# Designing a minibinder for a bacterial MarR-type protein

The starting design is a 68-residue minibinder with three helices. Its first and third helices lie against the target, a bacterial HTH MarR-type domain-containing protein. All structures are computed, and every verdict on binding is a prediction from a modelled interface rather than a measurement.

Target: MQGKENRLSACAMSLEKIIANRFNRLLWRISNYGERDGCAESNISLVEWRMIAQLGQYGRMPIGKLADISGIGPTVASRAIKSLKSKGCVESRKSNKDSRQLLVQLTEHGFQVHDTIAPGRQKAHQRVQAGLSADELATLFSLCDKLERHLDNLNADQDDGW

Starting design: MSKRRKENEQLFRDSYIDFKKAYNKKYGGDDLDDDEYDEIADEIIKGLDEDELLYYFYLFQFLYHLLQ

Computed backbone of the complex, before any changes:
Amino acid sequence: MQGKENRLSACAMSLEKIIANRFNRLLWRISNYGERDGCAESNISLVEWRMIAQLGQYGRMPIGKLADISGIGPTVASRAIKSLKSKGCVESRKSNKDSRQLLVQLTEHGFQVHDTIAPGRQKAHQRVQAGLSADELATLFSLCDKLERHLDNLNADQDDGW
Amino acid sequence: MSKRRKENEQLFRDSYIDFKKAYNKKYGGDDLDDDEYDEIADEIIKGLDEDELLYYFYLFQFLYHLLQ
């Protein structure tokens, strides 16, 4: 645990009491657990899988939106999209509504890769959630919903605070 | 160098750039070019193991989104 680690960790040191930091660390740990279930065998990185999963669930979308809902920044996203294109998993095409907007979607091969990885990832998520009782899991989601509503109210007050 | 380590090093570099650019955009700083940021990241990477690389990737992504 060298001084470089302390410098970066000190930046996040008080974050243990911050909900966003706790959720980010939990996301990291859950993602690490699930990596064992198919991504490496399919030659797909965890970041690439996040993008494939979003495209599989929601369909084609602008590159910027894909990066945003995948929880990654534009430099990371650009490299991952380039890699997925080279693997034949995604393609880009211009939007019919706005030819300046580039949409990303899964290819036929991309859907096959998605379907190969998705069952293992689903099972991994179920195993993580099995650490909580049904009542505990319901409470967790209810608390998440409550926080989201509170954030919606805070954002509405900020917008309406004229 | 293993495939996983190379992959995690690249995630560190790219997410470091995303974080630094977001920080400077919010607080009015000037960016370095990507090669200069990569040089700084590479010095930090020398002191990190494979798991630490991935940890900081997630931290920089978190900080990036916090700054949006």

Residues belong to the binder unless marked as the target's. Helix 1 runs from target Asn43 past Val47 to the target's Gly73–Arg79 stretch. Helix 3 brings aromatic side chains to target Asn24, Trp28, Val47 and Pro74. Each mutant is made from, and compared with, the best design so far, called the parent.

## p.Asp18Ser, p.Tyr55Phe, p.Tyr56Trp, p.Phe57Gln

Q: Is this mutant predicted to bind more strongly or weakly than the parent?

A: Far more weakly, with no reliable placement. In the parent, Asp18 hydrogen-bonds to target Thr75 and the backbone of Thr75 and Val76, while Phe57 rests against target Val47 and Val76. Serine removes a charge and glutamine a nonpolar ring, so either could be costly.

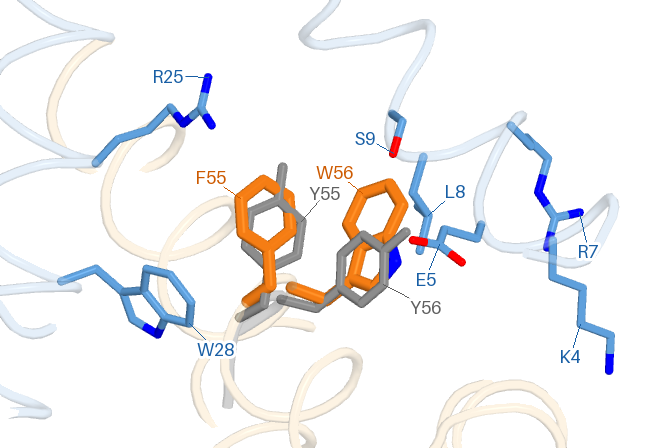
Replacements p.Tyr56Trp and p.Tyr55Phe, overlaid on the parent's pose near target Leu8 and Trp28, with old side chains gray, new ones orange and target residues blue. Each close-up shows one of several predicted models, with close polar atoms joined by dashes; the text counts only contacts that most of the models share.

## p.Lys3Ser, p.Arg4His, p.Asp18Asn, p.Phe62Leu

Q: Is a gain, a loss or no change expected?

A: A large loss, and the mutant cannot be placed with confidence. Asparagine keeps Asp18's size but not its charge, which may matter beside backbone NH groups. However, Lys3, which hydrogen-bonds to target Asn43, and Phe62, which covers target Ala20, Asn21 and Asn24, change too.

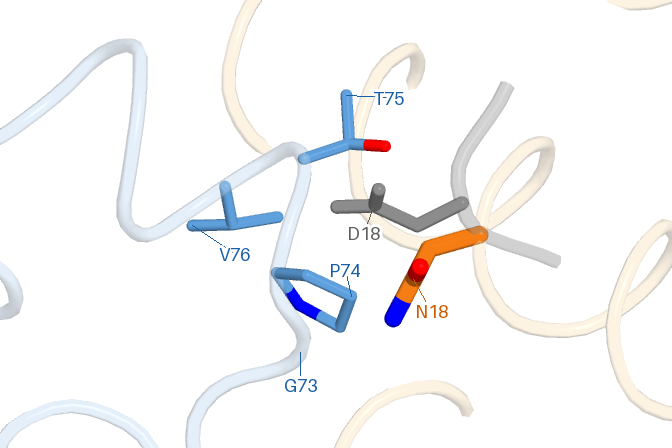
Replacement p.Asp18Asn beside target Gly73 to Val76.

## p.Gln10Glu, p.Asp18Ile, p.Tyr56Phe, p.His65Phe

Q: Do these replacements do anything to predicted binding?

A: Yes, they weaken it greatly, leaving no trustworthy pose. Isoleucine's side chain cannot make Asp18's hydrogen bonds, a plausible cause. The other replacements alter residues touching target Arg79, Leu8, Gly71 and Ile72, and may contribute.

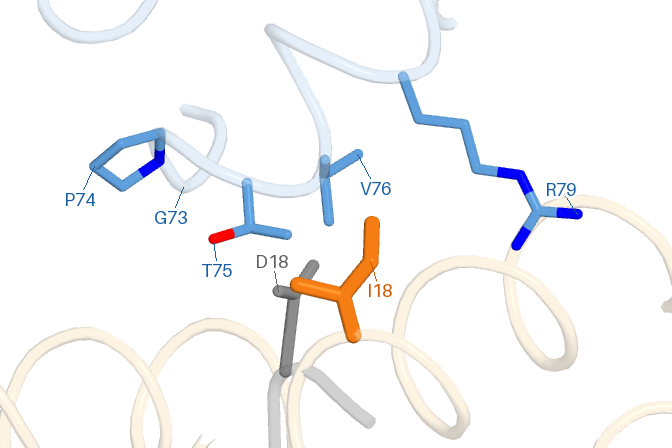
Replacement p.Asp18Ile near target Thr75, Val76 and Arg79.

## p.Asp14Ala, p.Tyr58Phe, p.Leu63Ile

Q: Is this mutant a stronger binder in the model?

A: Yes, and it becomes the parent. The pose shifts, and Phe58, lacking tyrosine's hydroxyl, extends its contacts from target Trp28 to Leu27, Ser31 and Leu46, with a backbone hydrogen bond to target Asn24. Ala14 stays against target Thr75 and Val76, while Asp38 takes over the salt bridge with target Arg79. Ile63 only grazes the target. A closer nonpolar fit may explain the gain, though no replacement is isolated.

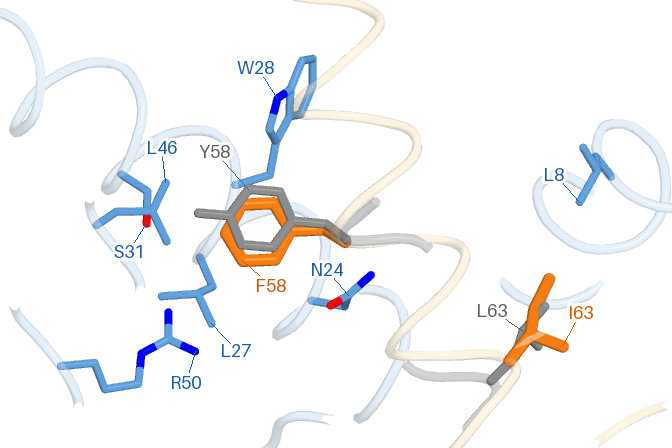
Replacements p.Tyr58Phe and p.Leu63Ile with target Leu8, Leu27, Trp28, Ser31 and Leu46.

## p.Glu7Asp, p.Gly47Asp

Q: Is predicted binding stronger or weaker than the parent's?

A: Stronger, so both are carried forward. The shorter Asp7 meets target Ser45 as glutamate did, and position 47, in helix 2, has no lasting contact either way. The contacts do not explain the gain.

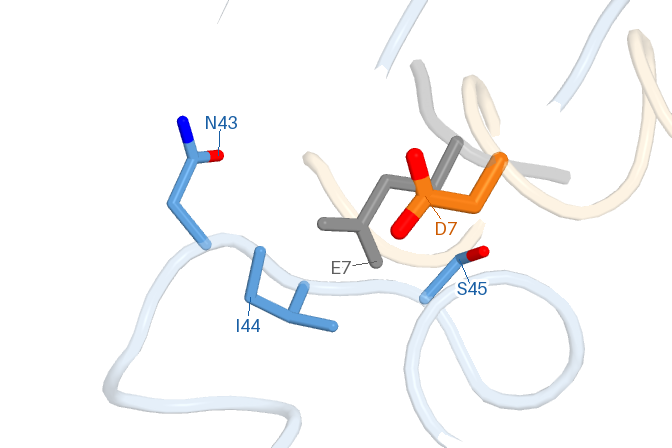
Replacement p.Glu7Asp beside target Asn43, Ile44 and Ser45.

## p.Ser15Gln, p.Asp47Glu, p.Tyr64Val

Q: Gain, loss or no change in the prediction?

A: A loss. Gln15 settles against target Val76, but Val64 loses the tyrosine's contact with target Gly73 and Pro74, and Gln61 leaves target Ile72. Aromatic rings stack well on proline, and valine is probably too short to substitute.

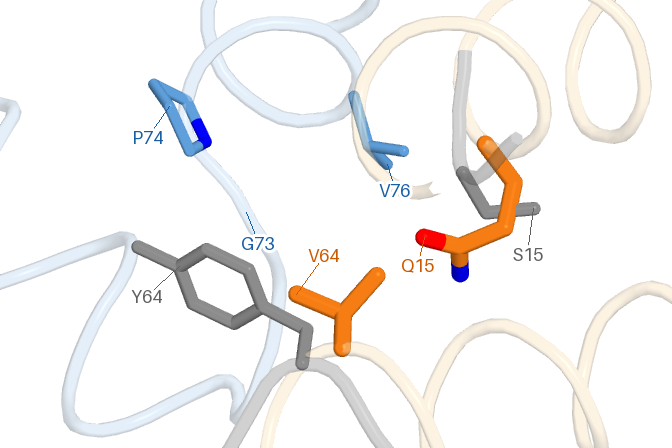
Replacements p.Tyr64Val and p.Ser15Gln near target Gly73, Pro74 and Val76.

## p.Leu11Phe, p.Ala14Phe, p.Ile17Trp

Q: Does modelled binding change at all?

A: Yes, it weakens sharply, and no dependable pose emerges. In the parent, Leu11 meets target Leu46 and Val47, while Ala14 and Ile17 meet target Thr75. Three bulky rings probably overcrowd this face of helix 1.

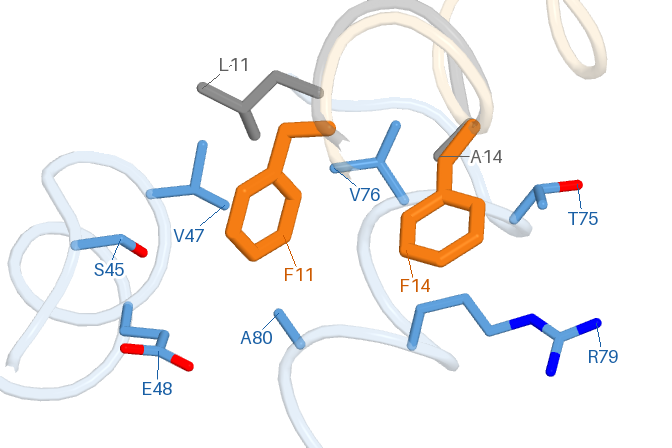
Replacements p.Leu11Phe and p.Ala14Phe near target Val47, Thr75 and Val76.

## p.Asp18Glu, p.Leu54Val, p.Tyr55Lys

Q: Is this mutant expected to bind more strongly?

A: No, far more weakly, and its placement is uncertain. Glutamate keeps Asp18's charge but may overreach its hydrogen-bond partners. Leu54 and Tyr55 both lean on target Trp28 in the parent, so a shorter valine and a charged lysine could also be responsible.

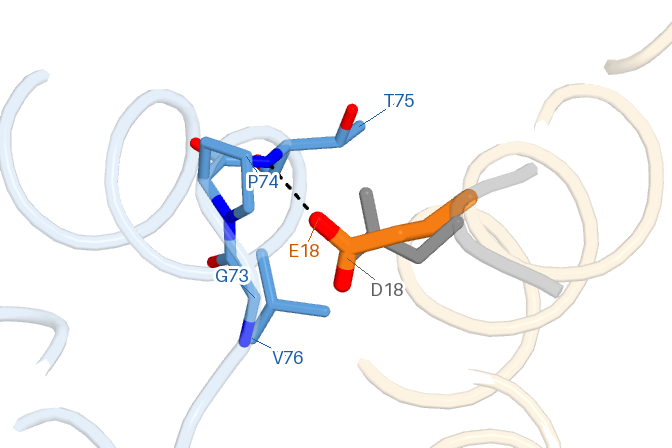
Replacement p.Asp18Glu beside target Gly73 to Val76.

## p.Asn8Gly, p.Tyr23Lys, p.Glu39Lys, p.Asp42Asn

Q: Stronger or weaker than the parent, by prediction?

A: Stronger, and this mutant becomes the parent. None of the new residues holds a lasting target contact, so the effect seems indirect. Lys3 gains a hydrogen bond to the backbone of target Ile44, and Arg4 trades its salt bridge with target Glu35 for contact with target Arg36. Asp7 now lies near like-charged target Glu35, so these mixed changes explain little.

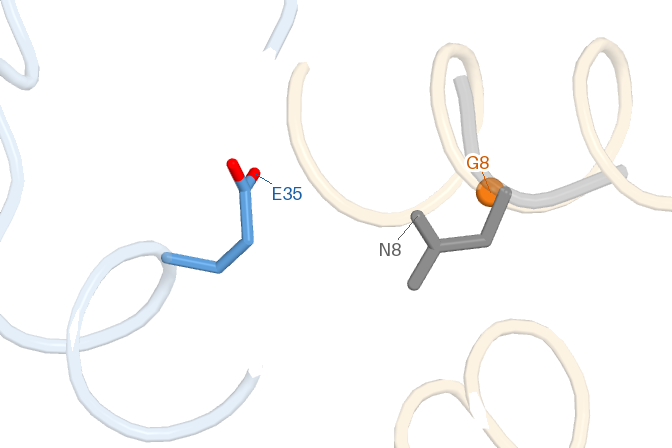
Replacement p.Asn8Gly near target Glu35.

## p.Leu54Trp, p.Phe62Ile

Q: Does the model give a gain, a loss or no change?

A: A loss. Although larger, Trp54 keeps only target Trp28 and Leu46, giving up target Ser31 and Asn32. Ile62 loses target Asn21. New hydrogen bonds from Tyr55 to target Asn21 and Asn24 apparently cannot offset the poorer fit.

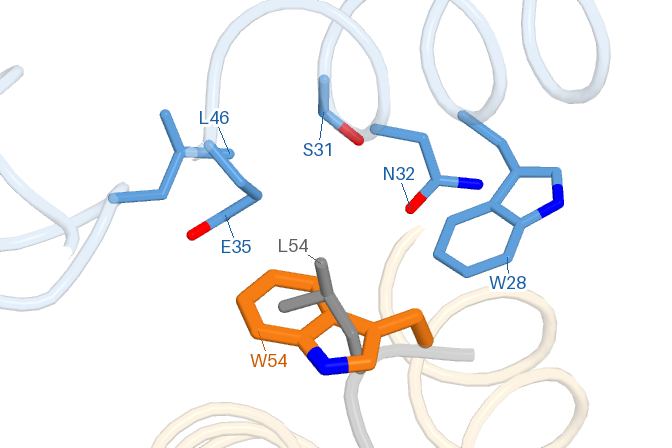
Replacement p.Leu54Trp among target Trp28, Ser31, Asn32 and Leu46.

## p.Asp51Tyr, p.Phe57Met

Q: Is there any predicted effect on binding?

A: Yes, it weakens. Asp51 forms a salt bridge with target Arg36 and hydrogen bonds with target Asn32 and Trp28, whereas Tyr51 merely rests against target Asn32. Flexible Met57 only brushes target Leu46 and Val47, where the ring sat against target Val47 and Val76. Either loss could account for the result.

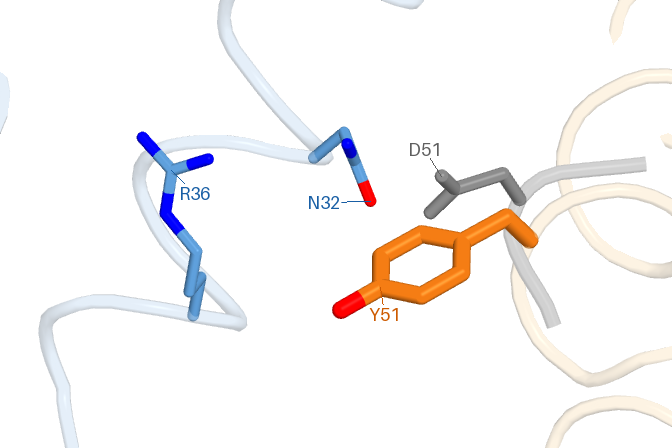
Replacement p.Asp51Tyr beside target Asn32 and Arg36.

## p.Leu11Ile, p.Asp38Arg, p.Tyr55Leu

Q: Is this mutant predicted to be a stronger binder?

A: No, a much weaker one. Ile11, branched nearer the backbone, loses target Leu46 and only skims target Val47 and Val76. Arg38 loses the salt bridge with target Arg79 and may be repelled by it. Leu55 still touches target Trp28, making it a less obvious suspect.

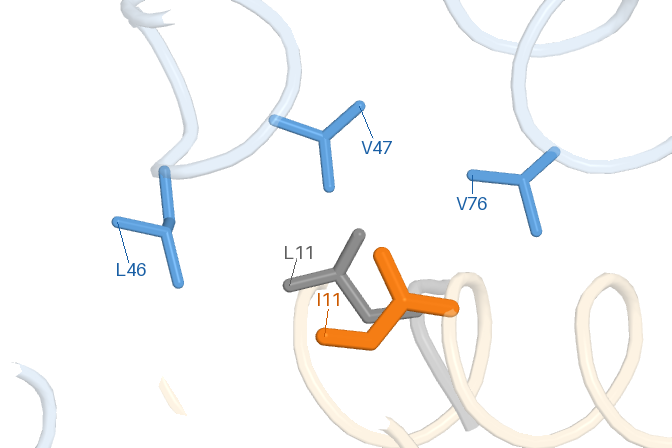
Replacement p.Leu11Ile near target Leu46, Val47 and Val76.

## p.Arg4His, p.Arg13Asp, p.Asp38Leu

Q: Is computed binding stronger or weaker than the parent's?

A: Far weaker, with no convincing pose. Asp13 removes a positive charge near target Arg79, but Leu38 cannot form the salt bridge there. His4 may also be too short for Arg4's hydrogen bond to target Asn32.

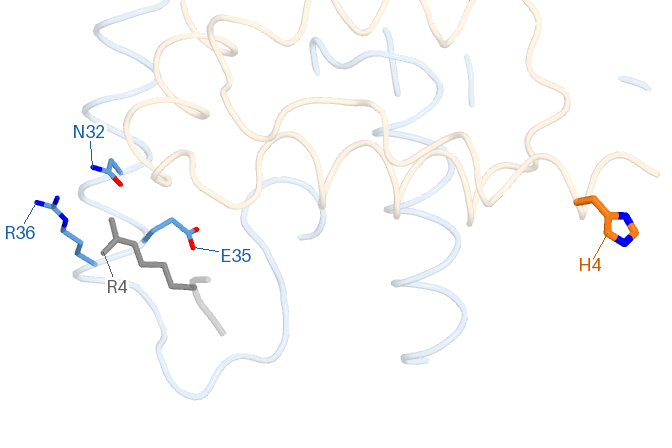
Replacement p.Arg4His, overlaid on the parent's pose near target Asn32, Glu35 and Arg36.

## p.Arg4Lys, p.Phe58Asn

Q: Gain, loss or no change in expected binding?

A: A loss. Asn58 hydrogen-bonds to target Trp28 and touches Asn24, but gives up target Leu27 and Ser31. Lys4 only grazes target Asn32, and Asp51 loses its bonds to target Asn32 and Arg36. A small polar group seems a poor exchange for the ring, although Lys4 may share the cost.

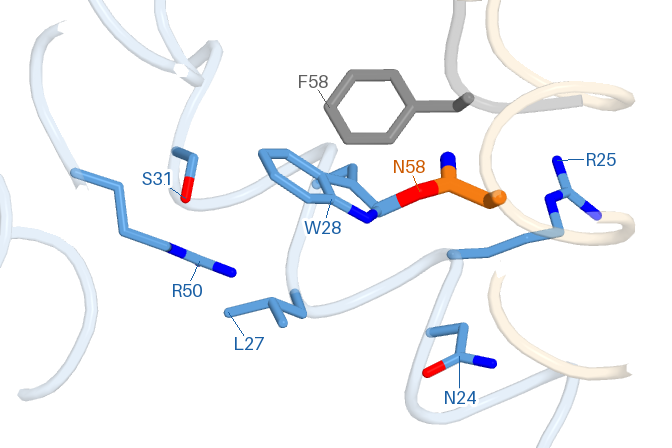
Replacement p.Phe58Asn among target Asn24, Leu27, Trp28 and Ser31.

## p.Ala14Pro, p.Asp38Glu, p.Asp51Gln, p.Phe58Tyr

Q: Do these replacements affect predicted binding?

A: Yes, they weaken it greatly, and no pose is reliable. Proline may distort helix 1 beside target Thr75 and Val76, and Gln51 lacks the charge to pair with target Arg36. The starting design docks with Tyr58, so that reversion alone seems an unlikely explanation.

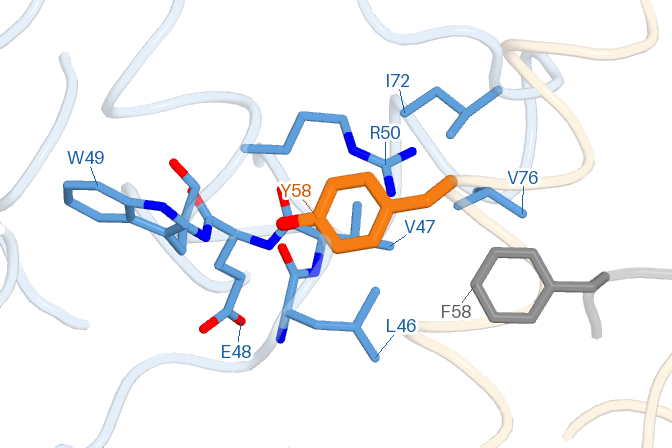
Replacement p.Phe58Tyr, overlaid on the parent's pose near target Leu46, Val47 and Ile72.

## p.Arg4Lys, p.Asp38Glu, p.Asp51Thr, p.Phe58Leu

Q: Does the model make this mutant a stronger binder?

A: No, a far weaker one, in a shifted pose. Glu38 preserves the salt bridge with target Arg79, but Thr51 has no lasting contact, Lys4 loses the hydrogen bond to target Asn32, and Leu58 retains only target Trp28. Together these losses probably loosen the fit along that target helix.

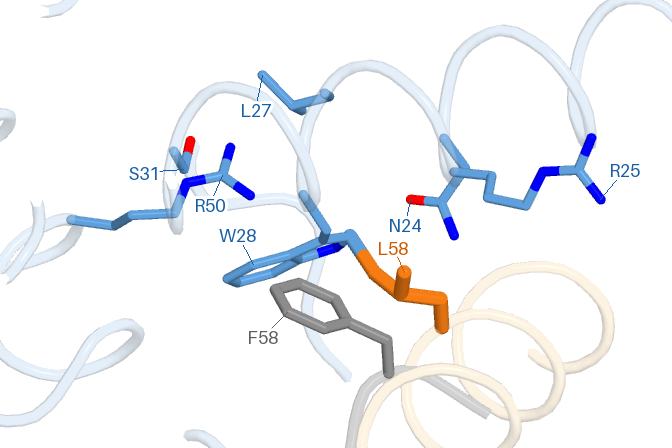
Replacement p.Phe58Leu near target Leu27, Trp28 and Ser31.

## What this target wants

The best design is the mutant that introduced Gly8, Lys23, Lys39 and Asn42, retaining Asp7, Ala14, Asp47, Phe58 and Ile63 from earlier parents. It is predicted to bind far better than the start, with a confidently modelled interface.

Final design: MSKRRKDGEQLFRASYIDFKKAKNKKYGGDDLDDDEYDKIANEIIKDLDEDELLYYFFLFQFIYHLLQ

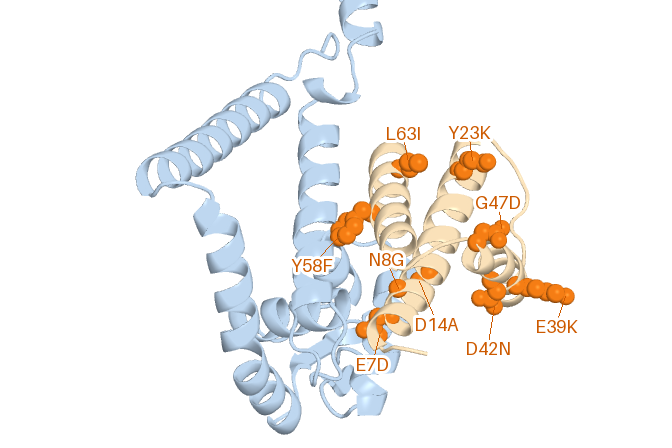
The final complex, with the target pale blue, the binder pale orange and side chains that differ from the start as orange spheres.

Replacements always come in groups, so each preference is an inference. The predictions favor aspartate at three polar sites: Asp18 at target Thr75 and Val76, Asp38 opposite target Arg79, and Asp51 at target Asn32 and Arg36. Every mutant that replaces Asp18 loses a reliable pose. Long, basic Lys3 and Arg4 supply hydrogen bonds to target Ile44 and Asn32.

Elsewhere the predictions favor closely fitted nonpolar surfaces: Leu54 and Phe58 around target Trp28, Leu11 and Phe57 against target Val47, and a small Ala14 beside target Thr75 and Val76. Rings suit position 62, near target Asn21, and position 64, on target Pro74.

The predictions argue against crowding helix 1 with large rings, putting proline at position 14, shrinking the contacting rings of helix 3, or removing the negative charges that face the target's arginines.